The target is a LexA repressor DNA-binding domain-containing protein from Paenibacillus, possibly a single domain of it: MKPLSKRQYAALQAIIKLSEDHGYPPTVREIMKEIELTSSSTVQVLLDKLEAKGYIKREGKTPRALTVLIRA

The starting binder is a nanobody: EVQLQASGGGLVQAGGSLRLSCAASGSLDDSWSRAWYRQSPGKERELVAKSKRGTIKYADSVKGRFTISNDAAKNTVDLQMNSLKPEDTAVYYCNALFVGFENGPLRIEPVWGQGTQVTVSS

The two are predicted to dock like this:
Amino acid sequence: MKPLSKRQYAALQAIIKLSEDHGYPPTVREIMKEIELTSSSTVQVLLDKLEAKGYIKREGKTPRALTVLIRA
Amino acid sequence: EVQLQASGGGLVQAGGSLRLSCAASGSLDDSWSRAWYRQSPGKERELVAKSKRGTIKYADSVKGRFTISNDAAKNTVDLQMNSLKPEDTAVYYCNALFVGFENGPLRIEPVWGQGTQVTVSS
């Protein structure tokens, strides 16, 4: 597995924690708040890098079968 | 594929008891958390009780009154609710959640049951 920056690792840990806390995957805004960032575009770049490195996979088609990180 | 069906809701007087049951249609091993949430009108859905690998967490408002348990023989996740109060009135939802890595990227798979209404009269 490719290594993560501090910020990428924080984003991954936030996704795990928020999912376990809420019972469903977090929104970009919820991740933003958890890791204390003010820009949704910065969070989107972090998620892009996590996906490129094989840590996450984002799918918007099946809300109950596979995890969708960004939900309305 | 896991599906959940909640049952056991109803109308009960304050001080009474109810037992909610959540039947699972698929296999839930110990990698899955099981939980009950509730939602009152005008409020956000809140965690009531959660169980994973024998670790149990309760909302402060229900500690000592509610008990979450698993029944492996019936493949259910139950919530025993004692000493009910009017503020416990809500729609109760059961949930199962997988979070983990399985030969690949992080997998987050929530499954939700339909809600069951609990109404506690004074």
């Amino acid at each position: 597995m490719k290594p993560l920056s501090k910020r990428q690792y924080a984003a991954l840990q936030a996704i795990i924690k928020l999912s376990e806390d809420h019972g469903y995957p977090p929104t970009v805004r919820e991740i933003m708040k958890e890791i204390e960032l003010t820009s949704s575009s910065t969070v989107q770049v972090l998620l892009d890098k996590l996906e490129a490195k094989g840590y996450i996979k984002r799918e918007g088609k099946t809300p109950r079968a596979l995890t969708v990180l960004i939900r309305a | 594929e896991v599906q959940l069906q909640a049952s056991g809701g109803g109308l009960v007087q304050a001080g009474g008891s109810l037992r909610l049951s959540c039947a699972a249609s698929g296999s839930l091993d110990d990698s899955w958390s099981r939980a009950w949430y509730r939602q009152s009108p005008g409020k956000e859905r809140e965690l009531v009780a959660k169980s994973k690998r024998g670790t149990i967490k309760y909302a402060d408002s229900v500690k000592g009154r509610f008990t979450i348990s698993n029944d492996a023989a019936k493949n259910t996740v139950d919530l025993q609710m004692n000493s009910l109060k009017p503020e416990d009135t809500a729609v109760y939802y059961c949930n199962a959640l997988f979070v983990g890595f399985e030969n690949g990227p992080l997998r987050i798979e929530p499954v939700w049951g339909q809600g069951t209404q609990v109404t506690v009269s004074s």

Numbering runs sequentially along each chain, not by an antibody scheme. All structures and binding outcomes here are computed, and nothing is measured.

The site includes a target helix bearing I16, S19 and E20, the following turn through G23, Y24 and P25, and loops around I56 and T67. The binder's Y37, K50 and N95 hydrogen-bond to the backbone of target residues 20 to 23, while CDR3 supplies most of the nonpolar packing. Each mutant is made from the baseline, the best design so far, and compared with it.

## Mutant 1

Problem: What follows from F to K at position 98 and N to D at position 103, both in CDR3?

Solution: Predicted binding is weaker. Neither original residue touches the target steadily, and the mutant cannot be placed confidently, so contacts do not explain the loss.

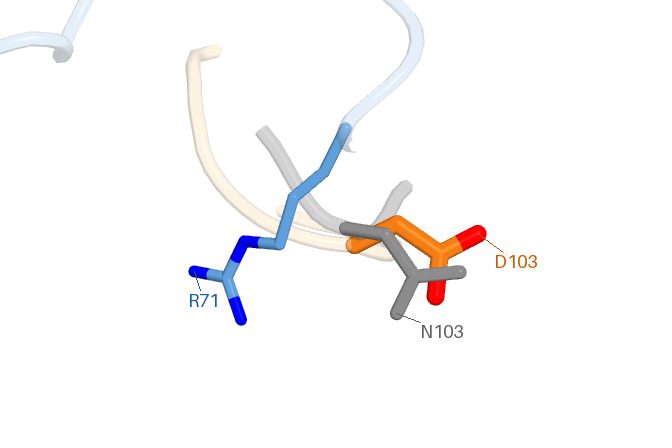
N to D at position 103 is shown with target R71, with old side chains gray, new ones orange and target residues blue throughout. Only one of the repeated predictions is pictured each time, with dashes for its possible hydrogen bonds; the text counts only contacts that most of the models share.

## Mutant 2

Problem: How does CDR3 take I to N at position 108 and E to W at position 109?

Solution: The pair is predicted to be harmful, and the complex becomes uncertain. I108 packs against target S19, P25 and T67 and shares a backbone hydrogen bond with T67, while E109 has no steady partner. Polar asparagine may suit that packing poorly, though the bulky tryptophan could also matter.

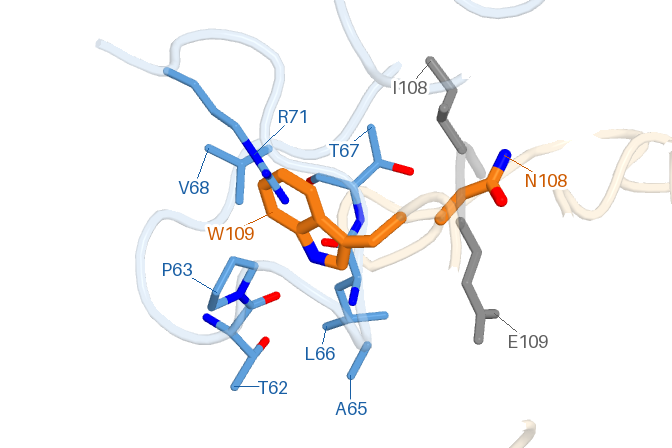
The changes at 108 and 109 are overlaid on the baseline pose near target P63, L66 and T67.

## Mutant 3

Problem: What about K to Q at position 50, in CDR2, with F to L at position 101, in CDR3?

Solution: Modelled binding weakens, with no dependable arrangement. K50 hydrogen-bonds to the backbone of target E20, and F101 lies against target Y55. Glutamine is shorter and uncharged, and leucine lacks a ring, so either contact could suffer.

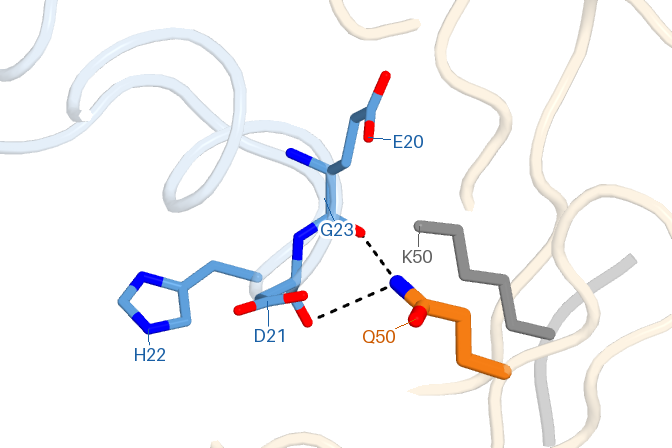
K to Q at position 50 appears with target E20 through G23.

## Mutant 4

Problem: How does F to L at position 101 fare alongside I to Q at position 108?

Solution: This too is predicted to be harmful, and its placement is unclear. Glutamine puts an amide where isoleucine meets target P25, a plausible cost, but the missing ring beside target Y55 may contribute.

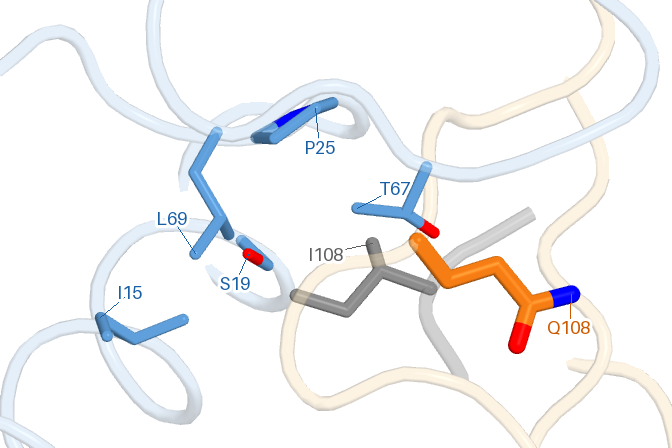
I to Q at position 108 is overlaid on the baseline pose near target S19, P25 and T67.

## Mutant 5

Problem: What do P to V at position 105 and R to V at position 107 do in CDR3?

Solution: Predicted binding is stronger, and this mutant becomes the baseline. P105 touches target I56 and K57, whereas V105 packs on I56 and L69. Position 107 goes from grazing target T67 to grazing V68, and P110 loses target Y24. Valine favors an extended backbone, which may help this stretch lie along the target, but neither change is tested alone.

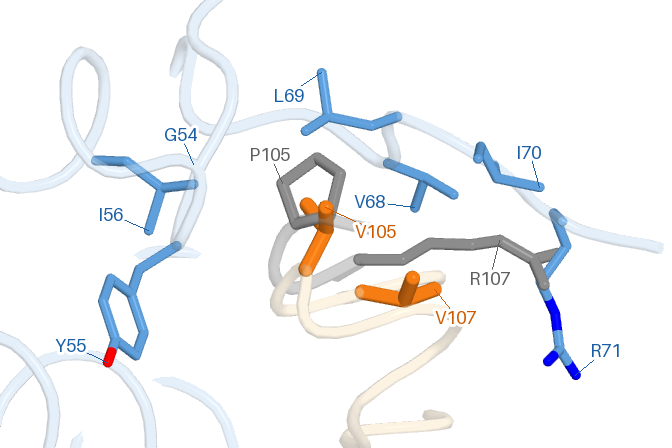
The changes to valine at 105 and 107 are shown with target I56, V68 and L69.

## Mutant 6

Problem: What comes of E to L at position 102 and N to G at position 103, in CDR3?

Solution: The pair is predicted to be harmless but no real help, so the baseline stands. L102 reaches target R71 where glutamate has no steady contact, while glycine gives up a faint touch on target I70. Both contacts seem peripheral.

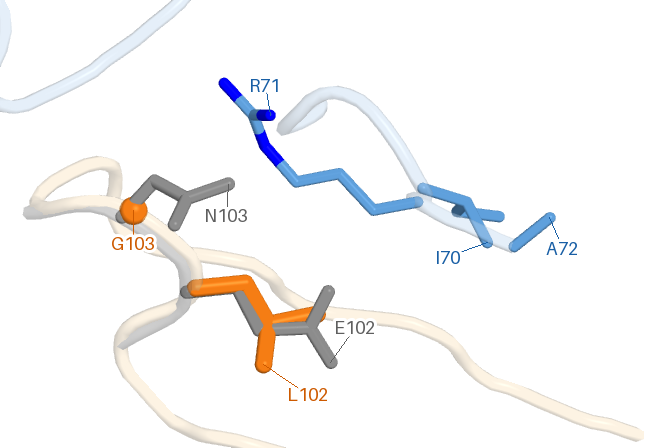
The changes at 102 and 103 appear with target I70, R71 and A72.

## Mutant 7

Problem: What is the effect of W to E at position 32, in CDR1, with L to R at position 97, in CDR3?

Solution: Predicted binding is much weaker, and no convincing complex emerges. L97 rests on target S19 and G23, where a long, charged arginine may not fit. W32 has no steady target contact, though it could support the binder's own loops.

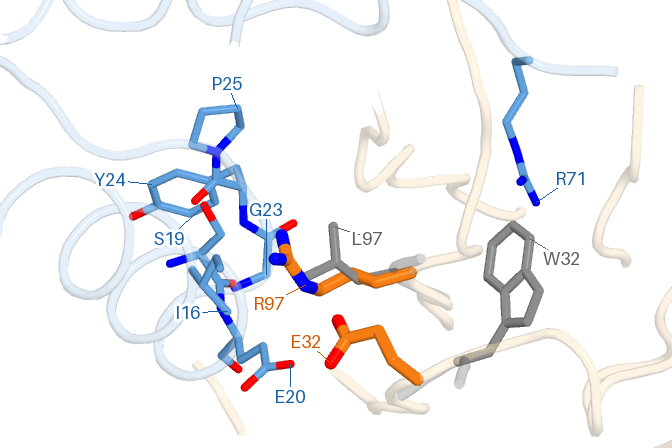
The changes at 97 and 32 are overlaid on the baseline pose near target S19, E20 and G23.

## Mutant 8

Problem: How do E to R at position 102 and L to V at position 106 perform?

Solution: They are predicted to be very harmful, leaving the pose in doubt. L106, in CDR3, nestles among target L12, I15, I16 and I56, and its backbone hydrogen-bonds to that of Y55. Shorter valine may underfill this hydrophobic patch. E102 has no steady contact, but reversing its charge could also cost something.

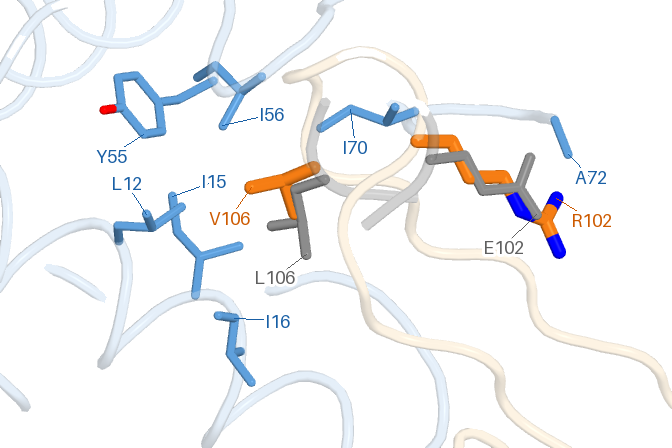
The changes at 106 and 102 are shown with target L12, I15, I16, I56 and I70.

## Mutant 9

Problem: What happens with F to Y at position 98 and V to I at position 99, in CDR3?

Solution: Modelled binding strengthens, and both changes join the baseline. Y98 packs on target R64, where phenylalanine has no steady partner. I99 keeps valine's contacts with target I16 and E20 and adds S19. P110 regains target Y24, while K52 loses its salt bridge to target E20. The two slightly larger side chains may fill the interface better.

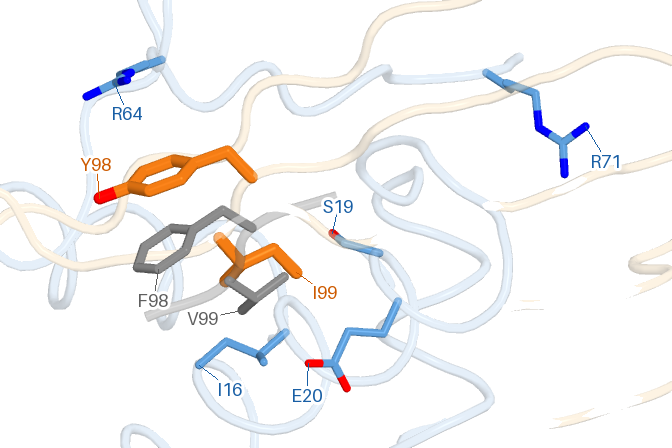
The changes at 99 and 98 appear with target I16, S19, E20 and R64.

## Mutant 10

Problem: What if V to P at position 105 and V to R at position 107 restore the starting residues?

Solution: Predicted binding becomes far weaker, without a trustworthy pose. The baseline's valines pack on target I56 and R64, respectively. The reversal supports the pair's value without separating their roles.

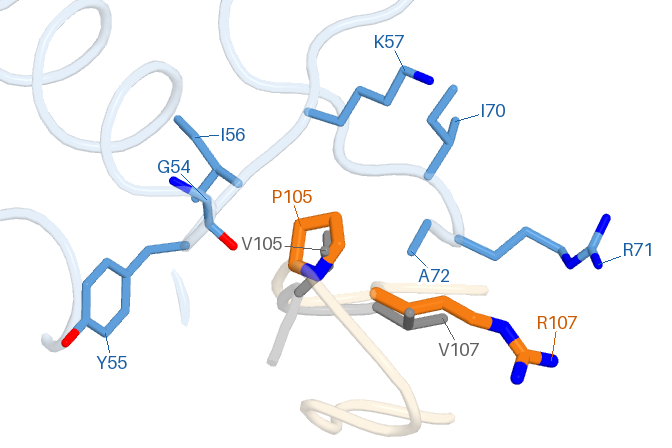
The changes at 105 and 107 are shown with target I56, K57 and I70.

## Mutant 11

Problem: How does the baseline respond to I to M at position 108 and E to D at position 109?

Solution: The changes are predicted to be very harmful, and the binder's position is unresolved. I108 now packs on target S19, P25 and L66, and E109 on target R64. Flexible methionine may fit less snugly, and shorter aspartate may not reach.

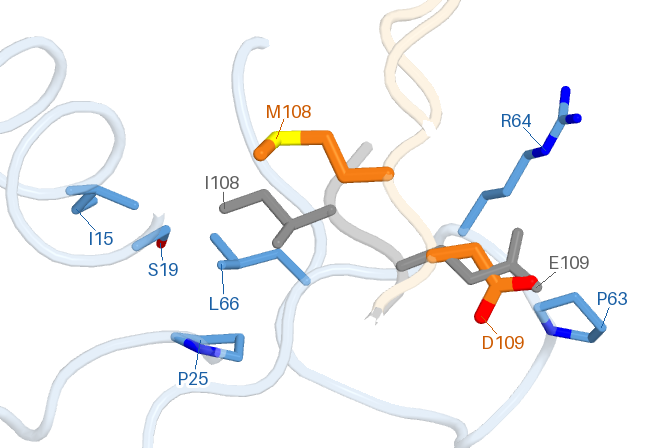
The changes at 108 and 109 are overlaid on the baseline pose near target P25, R64 and L66.

## Mutant 12

Problem: And I to L at position 108 with E to L at position 109?

Solution: Expected binding is again much weaker, with no reliable complex. Leucine matches isoleucine's size but branches differently, so shape may matter against target P25. Removing the negative charge beside target R64 is another possible cause.

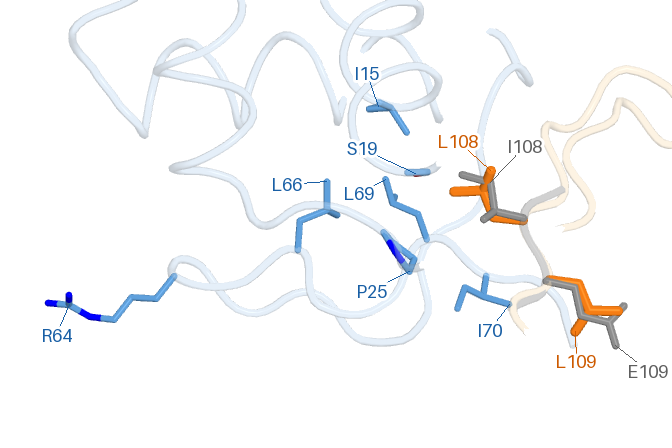
The changes to leucine at 108 and 109 appear with target P25, R64 and L66.

## Mutant 13

Problem: What results from K to T at position 50 and L to I at position 106?

Solution: Predicted binding is far weaker and the geometry uncertain. Threonine is probably too short for lysine's hydrogen bond to the target E20 backbone. Isoleucine, branching nearer the backbone, may fit target I16 and I56 less well than leucine.

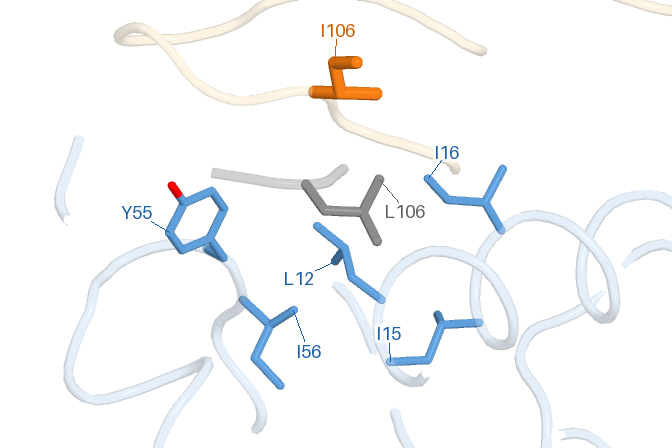
L to I at position 106 is overlaid on the baseline pose near target I16, Y55 and I56.

## Mutant 14

Problem: What do L to V at position 97 and E to V at position 102 bring?

Solution: They are predicted to be very harmful, and the mutant finds no settled placement. Valine may fall short of L97's contact with target G23. It also cannot keep the salt bridge that E102 makes with target R64 in this baseline.

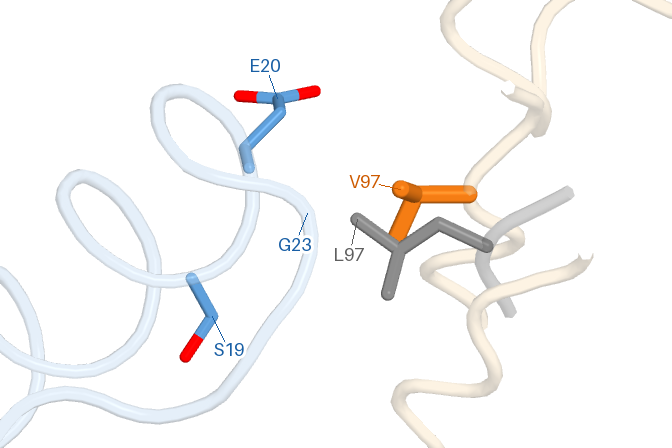
L to V at position 97 is shown with target S19, E20 and G23.

## Mutant 15

Problem: How do I to V at position 99 and E to R at position 102 compare with the baseline?

Solution: Modelled binding is much weaker, and the pose is doubtful. Valine trims the side chain covering target I16, S19 and E20. Since earlier baselines tolerate V99, arginine may be the larger cost, putting a like charge near target R64.

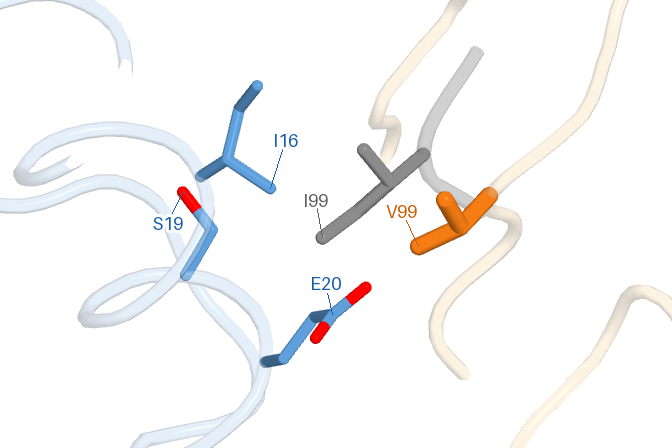
I to V at position 99 appears with target I16, S19 and E20.

## Mutant 16

Problem: What about F to Y at position 101 with L to V at position 106?

Solution: The combination is predicted to be very harmful, with no clear binding mode. Both original residues pack on target I16, and L106 also on I56. Adding a hydroxyl or shortening the leucine could each disturb this nonpolar cluster.

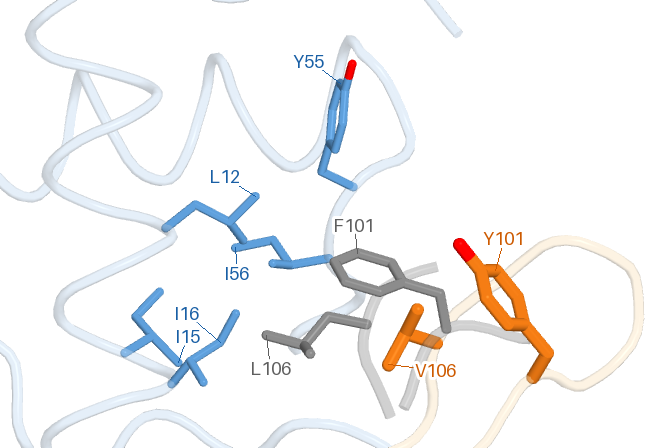
The changes at 106 and 101 are overlaid on the baseline pose near target L12, I16 and I56.

## Mutant 17

Problem: What follows from T to I at position 55, in CDR2, and P to Y at position 110, in CDR3?

Solution: Predicted binding is much stronger, and both changes are kept. P110 touches target Y24, while Y110 covers both Y24 and P25. The binder's Y37 and W112 gain hydrogen bonds to the backbones of target D21 and G23, respectively, and L106 picks up target L12. The ring may seat the binder better on the turn. Position 55 has no steady contact before or after, but an indirect contribution remains possible.

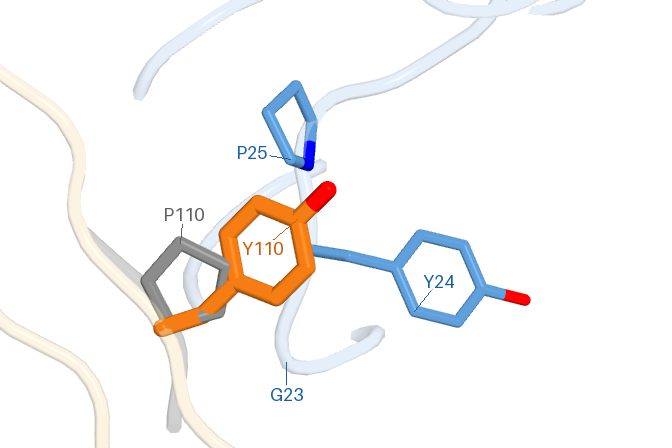
P to Y at position 110 is shown with target G23, Y24 and P25.

## The resulting design

Mutant 17 is the best overall, with a confidently modelled interface and far stronger predicted binding than the start. It carries I55, Y98, I99, V105, V107 and Y110.

Its sequence is: EVQLQASGGGLVQAGGSLRLSCAASGSLDDSWSRAWYRQSPGKERELVAKSKRGIIKYADSVKGRFTISNDAAKNTVDLQMNSLKPEDTAVYYCNALYIGFENGVLVIEYVWGQGTQVTVSS

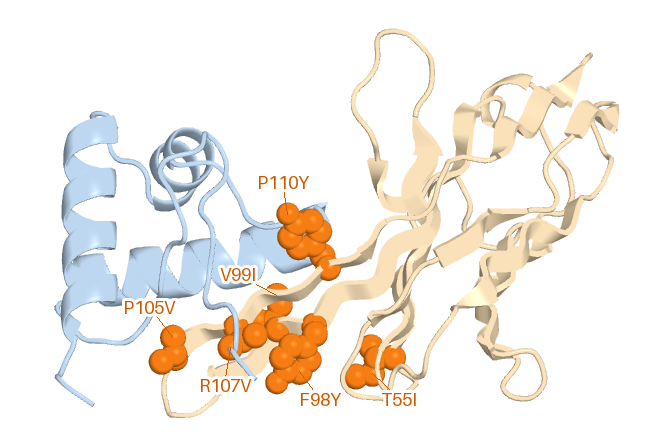
The final complex has the target in pale blue, the binder in pale orange and the side chains that differ from the start as orange spheres.

## What the target wants

The predictions favor hydrogen-bond donors for the target backbone from E20 to G23, supplied by the binder's Y37, K50, N95 and W112. They also favor closely fitted nonpolar side chains in CDR3. I99, F101 and L106 cover the target helix around I16, V105 and L106 meet target I56, and V107 meets target I70. L97, I108 and Y110 surround the target's stretch from S19 to P25, with the aromatic ring against Y24 and P25.

The predictions disfavor mutants that shorten K50, replace L97, F101, L106 or I108 even with similar residues, or put arginine at 102. Because every change comes paired with another, these preferences at single positions remain inferences.